# Fitting a helical minibinder to Gemella segregation and condensation protein B

A phenylalanine at the end of a helix, with leucines nearby and charged residues beyond them, marks a site on segregation and condensation protein B from Gemella. This protein is the target for a 72-residue helical minibinder. All structures and affinity changes described here come from computation, and none has been measured.

Target sequence: MLLDEIKKIIEALLFMKGEEGLNIEYFSTFMEVEPHEAENMLNIFCEEYNNANNSLIIKKFGTTYKMLLRDEMAEVIKKAVISKNLVKLSKASLETLAIIAYNQPITKVQIDKIRGVSSDSILHSLVSKELIVSNKTLDTIGKPKLYETTDIFLDVFGLESLEQLPKSEIVTSEEINKFLQN

Starting binder sequence: SRAALEREYDRVERENDAIVRTIADLRRQLAAADPGDVDERRRLRRELIAAYGENLGTNPRLRYLQIQIMLQ

Predicted starting complex, target first:
């Protein structure tokens, strides 16, 4: 059982210490109590705090306590930041991404033929954002890269799987084969 | 405010629903289009690509708003 004033002090110190965390010996000196009593106070606070429905959790690392985001909240914040950045994607980038999502695996030449213009800079940008990858190649002369969407693409666009996209071919399999022959 | 964010979320969600209906209509038109009418089929495909791009773009917007509502 901790006095409310002591709980407020511990919370404030954890907040102010941030990534450095609140060390037992530091807190012992601050409160003018023995290290064992300081550790006991921190453990009681940690348990009470973590049992509340907060976005934050306190974890102990050796002799240091840190206030951290809960894993589920960290994922939510990460997705918000990524989503905010993706709102700024150009119309051309979104169209290219849609072509890949619906026709993957697909080569740059195939993408360019569907778009009617070069996709070099767009593909580079989408790869750097980790929305697509080019880890595979087509087994033909030149070994052109094959582009596919990533799990990050599914996460930021709120999809559990590619099956949640409208089931429609932007370009038919016959039309894709035509592009390959040219 | 939270209420303003919720109204914006609902507006974007309705916008997305309209885009989905547009996609369905464009697919119907493409399926019905004369195979020999190359210009019309090209126009419909271009519109369909644009609509799919817009549909993808609404998901980050909705997710961002959902989190902003949560943070209120």
């Amino acid at each position: 059982m901790l006095l409310d004033e002591i709980k407020k002090i511990i919370e404030a110190l954890l907040f102010m210490k941030g990534e450095e965390g609140l060390n037992i010996e530091y807190f012992s000196t601050f409160m003018e109590v023995e290290p064992h009593e300081a550790e006991n106070m921190l453990n009681i606070f940690c348990e009470e705090y973590n049992n509340a429905n907060n976005s934050l959790i306190i974890k102990k690392f050796g002799t240091t306590y840190k206030m951290l985001l809960r894993d589920e909240m960290a994922e939510v914040i990460k997705k918000a930041v990524i989503s905010k950045n993706l709102v700024k994607l150009s119309k051309a980038s979104l169209e290219t991404l849609a072509i890949i999502a619906y026709n993957q695996p697909i080569t740059k030449v195939q993408i360019d033929k569907i778009r009617g213009v070069s996709s070099d800079s767009i593909l580079h940008s989408l790869v750097s954002k980790e929305l697509i990858v080019s880890n595979k190649t087509l087994d033909t002369i030149g070994k052109p890269k094959l582009y596919e969407t990533t799990d990050i693409f599914l996460d930021v666009f709120g999809l559990e799987s590619l099956e949640q996209l409208p089931k429609s071919e932007i370009v038919t399999s016959e039309e894709i084969n035509k592009f390959l022959q040219n | 405010s939270r209420a303003a964010l919720e109204r914006e979320y609902d507006r974007v969600e309705r916008e997305n629903d309209a885009i989905v209906r547009t996609i369905a209509d464009l697919r119907r038109q493409l399926a019905a289009a004369d195979p020999g009418d190359v210009d019309e089929r090209r126009r419909l495909r271009r519109e369909l690509i644009a609509a799919y791009g817009e549909n993808l773009g609404t998901n980050p917007r909705l997710r961002y708003l959902q989190i902003q509502i949560m943070l209120q």

Each variant is made from the best design so far, called the parent sequence, and is compared with it. Replacements are always in the binder.

## R45K/I49S/L56I

With R45K/I49S/L56I, all in the binder's second helix, predicted affinity decreases. The variant keeps a positive charge at 45, trades a hydrophobic side chain for a small polar one at 49, and moves a branch point toward the backbone at 56. Neither it nor the starting binder can be placed reliably on the target, so contacts cannot explain the loss.

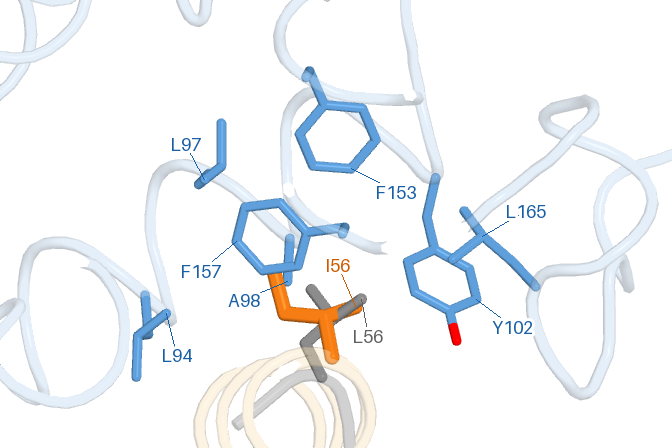
L56I near target L97, A98, F153 and F157, with the old side chain in gray, the new one in orange and target residues in blue. Each close-up shows one of several predicted models, with close polar atoms joined by dashes; the text goes by what most predictions agree on, which may be fewer bonds.

## G57Y/L71A

G57Y/L71A lowers predicted affinity. An aromatic ring is added within the second helix and a leucine is trimmed near its end. The binding arrangement remains uncertain, and the two effects cannot be separated.

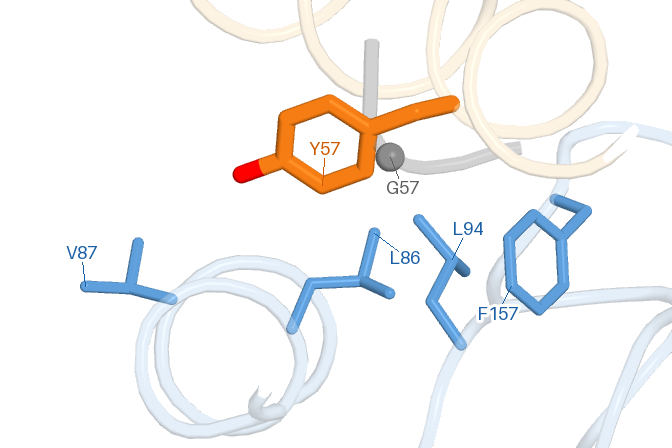
G57Y with target L86, V87, L94 and F157.

## Q68E

Predicted affinity is essentially unchanged by Q68E. An amide late in the second helix becomes a carboxylate of similar size, but the binder still has no well-defined position on the target. The parent sequence keeps its glutamine.

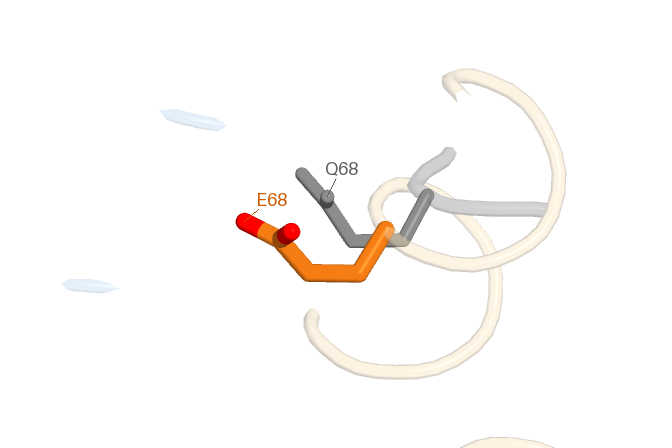
Q68E, with no target residue close enough to be drawn.

## G53K

The single replacement G53K decreases predicted affinity. Lysine generally suits a helix better than glycine does, but it also brings length and charge. Without a dependable model of the complex, the cause of the decline stays open.

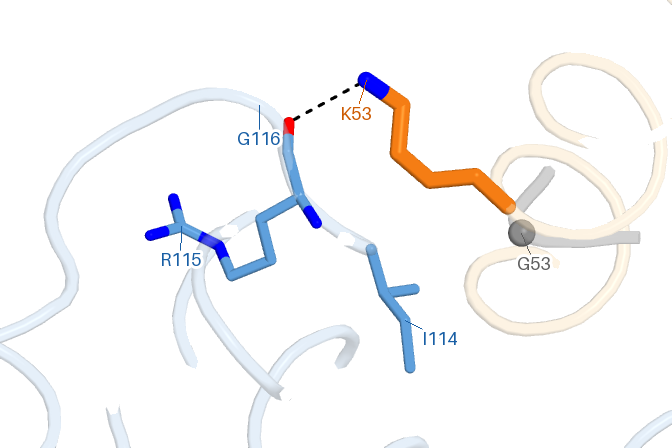
G53K with target I114, R115 and G116, the old binder superimposed on the new pose.

## Y52K

Predicted affinity also falls with Y52K. This position in the second helix gives up a broad aromatic surface for a flexible, charged chain. It may prefer a nonpolar side chain, although no trustworthy contacts are available here to support that inference.

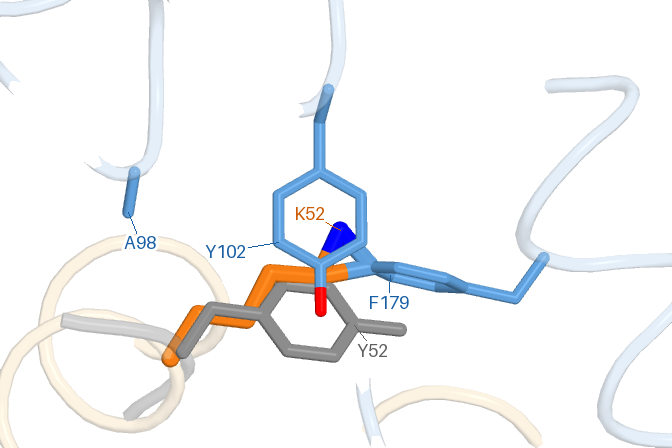
Y52K with target A98, Y102 and F179, the old binder superimposed on the new pose.

## R27N/Y52F/G53L

Together, R27N/Y52F/G53L reduce predicted affinity. The first helix loses a positive charge, while the second loses a hydroxyl at 52 and gains hydrophobic bulk at 53. The binder's placement is still unresolved, and no single replacement can be blamed.

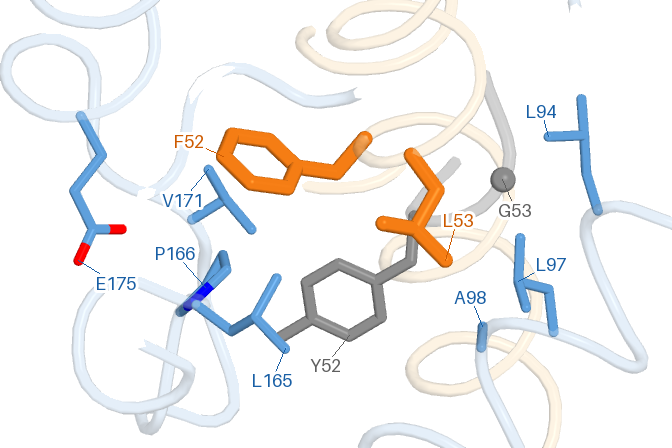
Y52F/G53L with target residues including L94, L97, A98 and P166.

## L71V

L71V leaves predicted affinity about where it was. Shortening this hydrophobic side chain near the binder's C terminus does not settle how the two proteins meet. The starting binder remains the parent sequence.

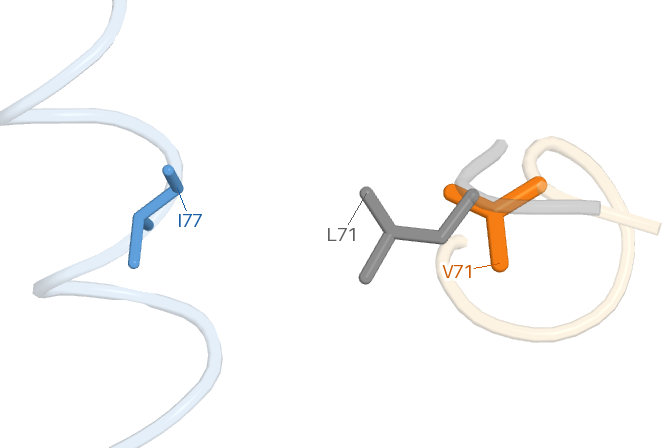
L71V beside target I77.

## P60G/Y64E

With P60G/Y64E, predicted affinity increases greatly, and the binder now takes a well-defined position on the target. The new residues themselves make little contact: binder G60 grazes target L86, V156 and F157, and binder E64 brushes target S83 and L86.

Such light contacts hardly account for the gain, which may owe more to what is removed. Proline lacks the backbone NH needed for regular helical hydrogen bonding and may distort the second helix, while the bulky tyrosine may obstruct a close approach. Neither explanation is tested alone. Both replacements pass into the new parent sequence.

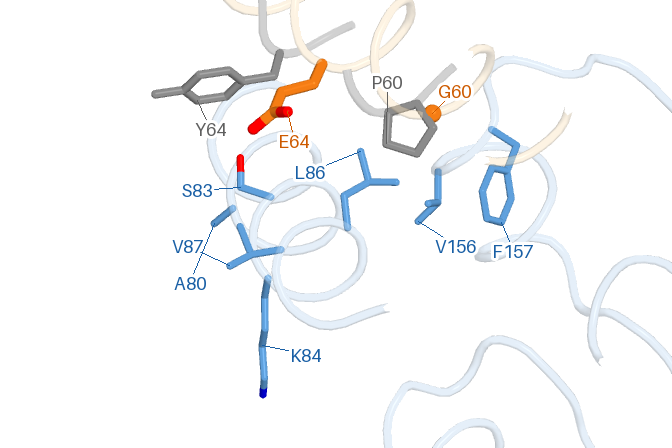
P60G/Y64E with target residues including S83, L86, V156 and F157.

## R27F/I49N/Y52T

Predicted affinity drops sharply with R27F/I49N/Y52T. In the parent sequence, R27 reaches from the first helix to hydrogen-bond with target S168 and the backbone of target K167. Binder I49 rests against target E95, I99 and I170, and binder Y52 against target Y102, P166 and I170.

The variant has no reliable placement. Phenylalanine cannot supply arginine's hydrogen bonds, and asparagine and threonine offer less nonpolar surface than the residues they replace, so several supports probably fail together.

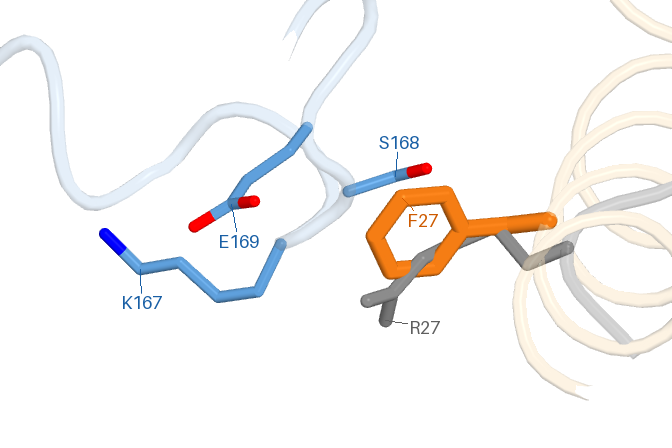
R27F with target K167, S168 and E169, the variant overlaid on the earlier design's pose.

## R27Y/I49R

R27Y/I49R causes a large decrease in predicted affinity, and the arrangement of the complex again becomes uncertain. Tyrosine is unlikely to reproduce the hydrogen bonds from binder R27 to the target loop at K167 and S168. Arginine at 49 puts a charge where isoleucine meets target I99 and I170, and nearby target E95 apparently does not compensate. Keeping binder Y52 is not enough, though the separate costs at 27 and 49 remain unknown.

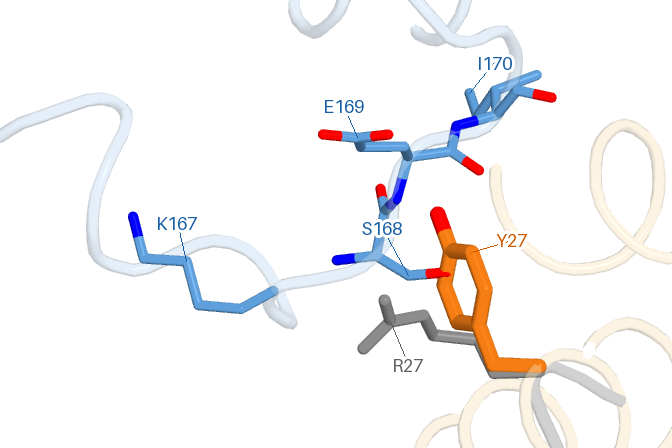
R27Y with target K167, S168, E169 and I170, the variant overlaid on the earlier design's pose.

## G60Y/R63W

For G60Y/R63W, predicted affinity decreases steeply. Binder Y60 presses against target L86, V156 and F157, which glycine only skims, and binder W63 lies against target K79, I82, S83 and V156. Gone are the hydrogen bond from binder R63 to the backbone of target D155 and its contact with target G158.

Backbone carbonyls near the end of a helix are good partners for arginine, and added aromatic contact may be a poor substitute. The two large rings could also hold the binder's helix away from its preferred position.

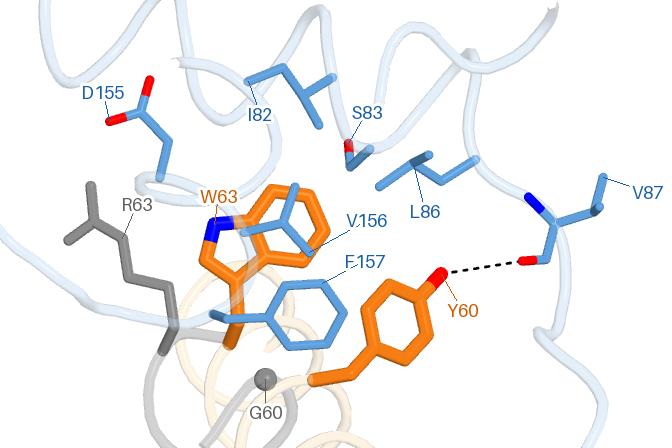
G60Y/R63W with target residues including I82, L86, D155, V156 and F157.

## A50F

Predicted affinity decreases with A50F. Alanine at this position in the second helix makes only glancing contact with target E95, and phenylalanine does no more. A salt bridge appears between binder E54 and target K91, so the contacts alone do not explain the loss. One possibility is that the ring stays exposed at a polar edge of the interface.

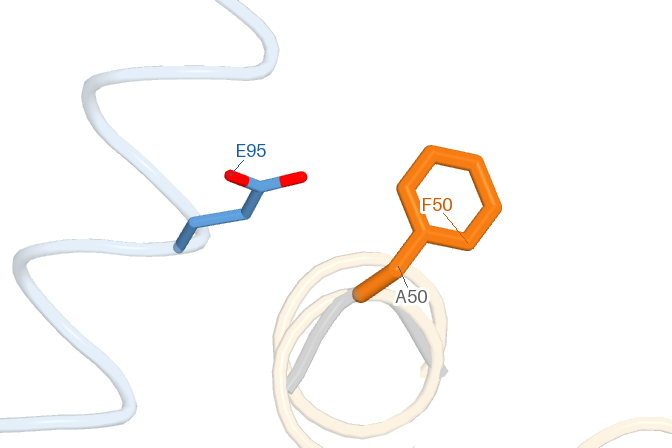
A50F beside target E95.

## A50S/R61Q/Q68E

A50S/R61Q/Q68E raises predicted affinity. Binder S50 lightly meets target K91 as well as E95, a setting suited to a small polar group. At binder position 61, arginine's slight contact with target L86 gives way to glutamine's with target K88. Binder E68 forms a salt bridge with target K79, where Q68 has no steady partner, while binder Y52 loses its contact with target P166.

A more negative binder surface plausibly complements these target lysines. Q68E alone is neutral in the starting binder, so any benefit from it would seem to depend on the other replacements. The credit belongs to the set, and all three are carried forward.

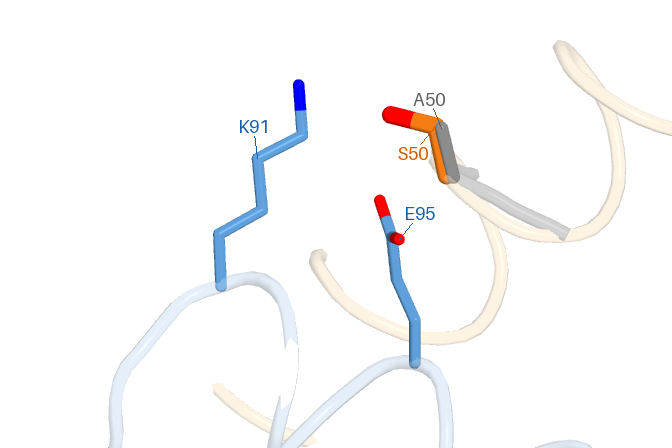
A50S with target K91 and E95.

## R45K/L56E

A large fall in predicted affinity follows R45K/L56E, and the binder can no longer be placed with confidence. In the parent sequence, L56 nestles among target L97, A98, F153 and F157, whereas binder R45 only just reaches target E175. The cost of putting a carboxylate into that hydrophobic patch is the likelier cause. Both variants that alter 56 also carry R45K, however, so this remains an inference.

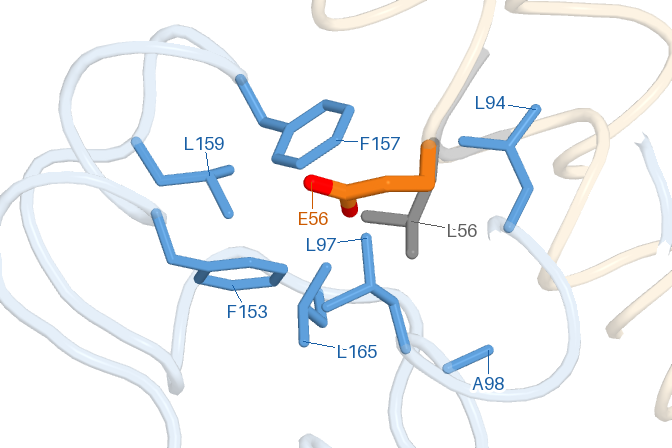
L56E with target residues including L97, A98, F153 and F157, the variant overlaid on the earlier design's pose.

## Y52L

Predicted affinity increases with Y52L. Leucine keeps the tyrosine's contacts with target Y102 and S168 and adds target I170. Elsewhere, binder R45 gains a hydrogen bond to the backbone of target I170 and settles against target I170 and V171.

A compact hydrophobic side chain may let this target loop lie closer to the second helix. That reading is compatible with the earlier losses in variants carrying charged lysine, polar threonine or bulky phenylalanine here, although those differ at other positions too. Y52L joins the parent sequence.

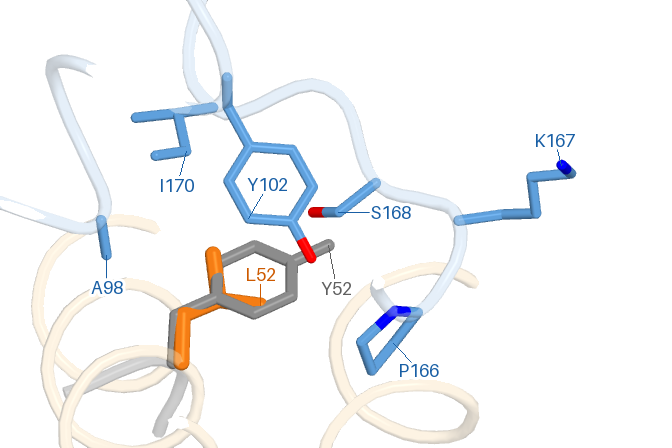
Y52L with target residues including Y102, P166, S168 and I170.

## I67T

I67T makes no appreciable difference to predicted affinity. Late in the second helix, isoleucine has marginal contact with target V81 and I82, while threonine leans on target K79 instead. The position seems peripheral enough to accept either, and the parent sequence keeps I67.

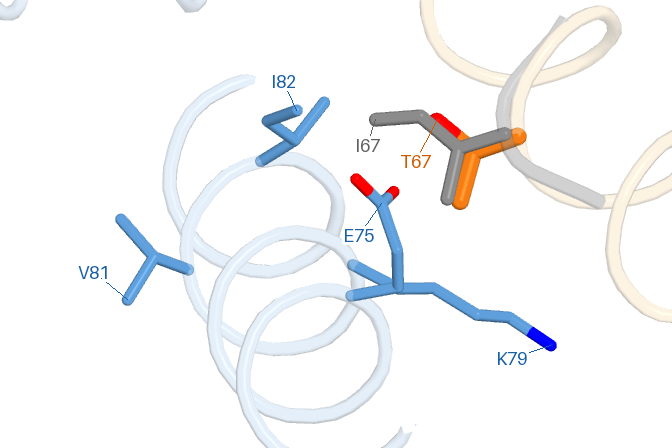
I67T with target E75, K79, V81 and I82.

## The final design

The best design overall carries A50S/Y52L/P60G/R61Q/Y64E/Q68E. Its predicted affinity is far higher than that of the starting binder, and its interface is modelled with confidence.

Final binder sequence: SRAALEREYDRVERENDAIVRTIADLRRQLAAADPGDVDERRRLRRELISALGENLGTNGQLRELQIEIMLQ

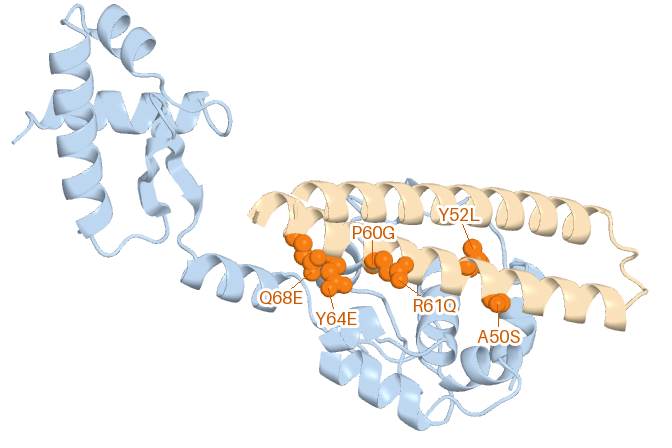
The whole final complex, with the target in pale blue, the binder in pale orange and side chains that differ from the start as orange spheres.

## What this target wants from a binder

The predictions favor an aliphatic ridge along the binder's second helix. L56 sits against target L97, A98, F153 and F157, I49 against target E95, I99 and I170, and L52 against target Y102, S168 and I170. Binder I23 and N55 extend this surface to target P166, and binder N59 to target F157. Within the ridge, only leucine at 52 has its benefit isolated by a single replacement.

Around the ridge, the models favor arginines that reach the target's backbone. Binder R27 hydrogen-bonds to target K167, R45 to target I170 and R63 to target D155. R45 and R63 also form salt bridges, with target E175 and D155 respectively.

At the margins, the favored design has small or polar residues: glycine at 60, serine at 50, glutamine at 61 and glutamates at 64 and 68. In the final model, binder E64 contacts target I82, and binder E68 pairs with target K78 rather than K79. Binder L71 meets target A74 at the end of the interface.

The predictions argue against polar or charged side chains in the ridge, aromatic rings in place of the arginines at 27 and 63, bulk at 50 or 60, and the original combination of proline at 60 with tyrosine at 64. Most of these cautions rest on grouped replacements, so they apply more firmly to the combinations than to any one residue.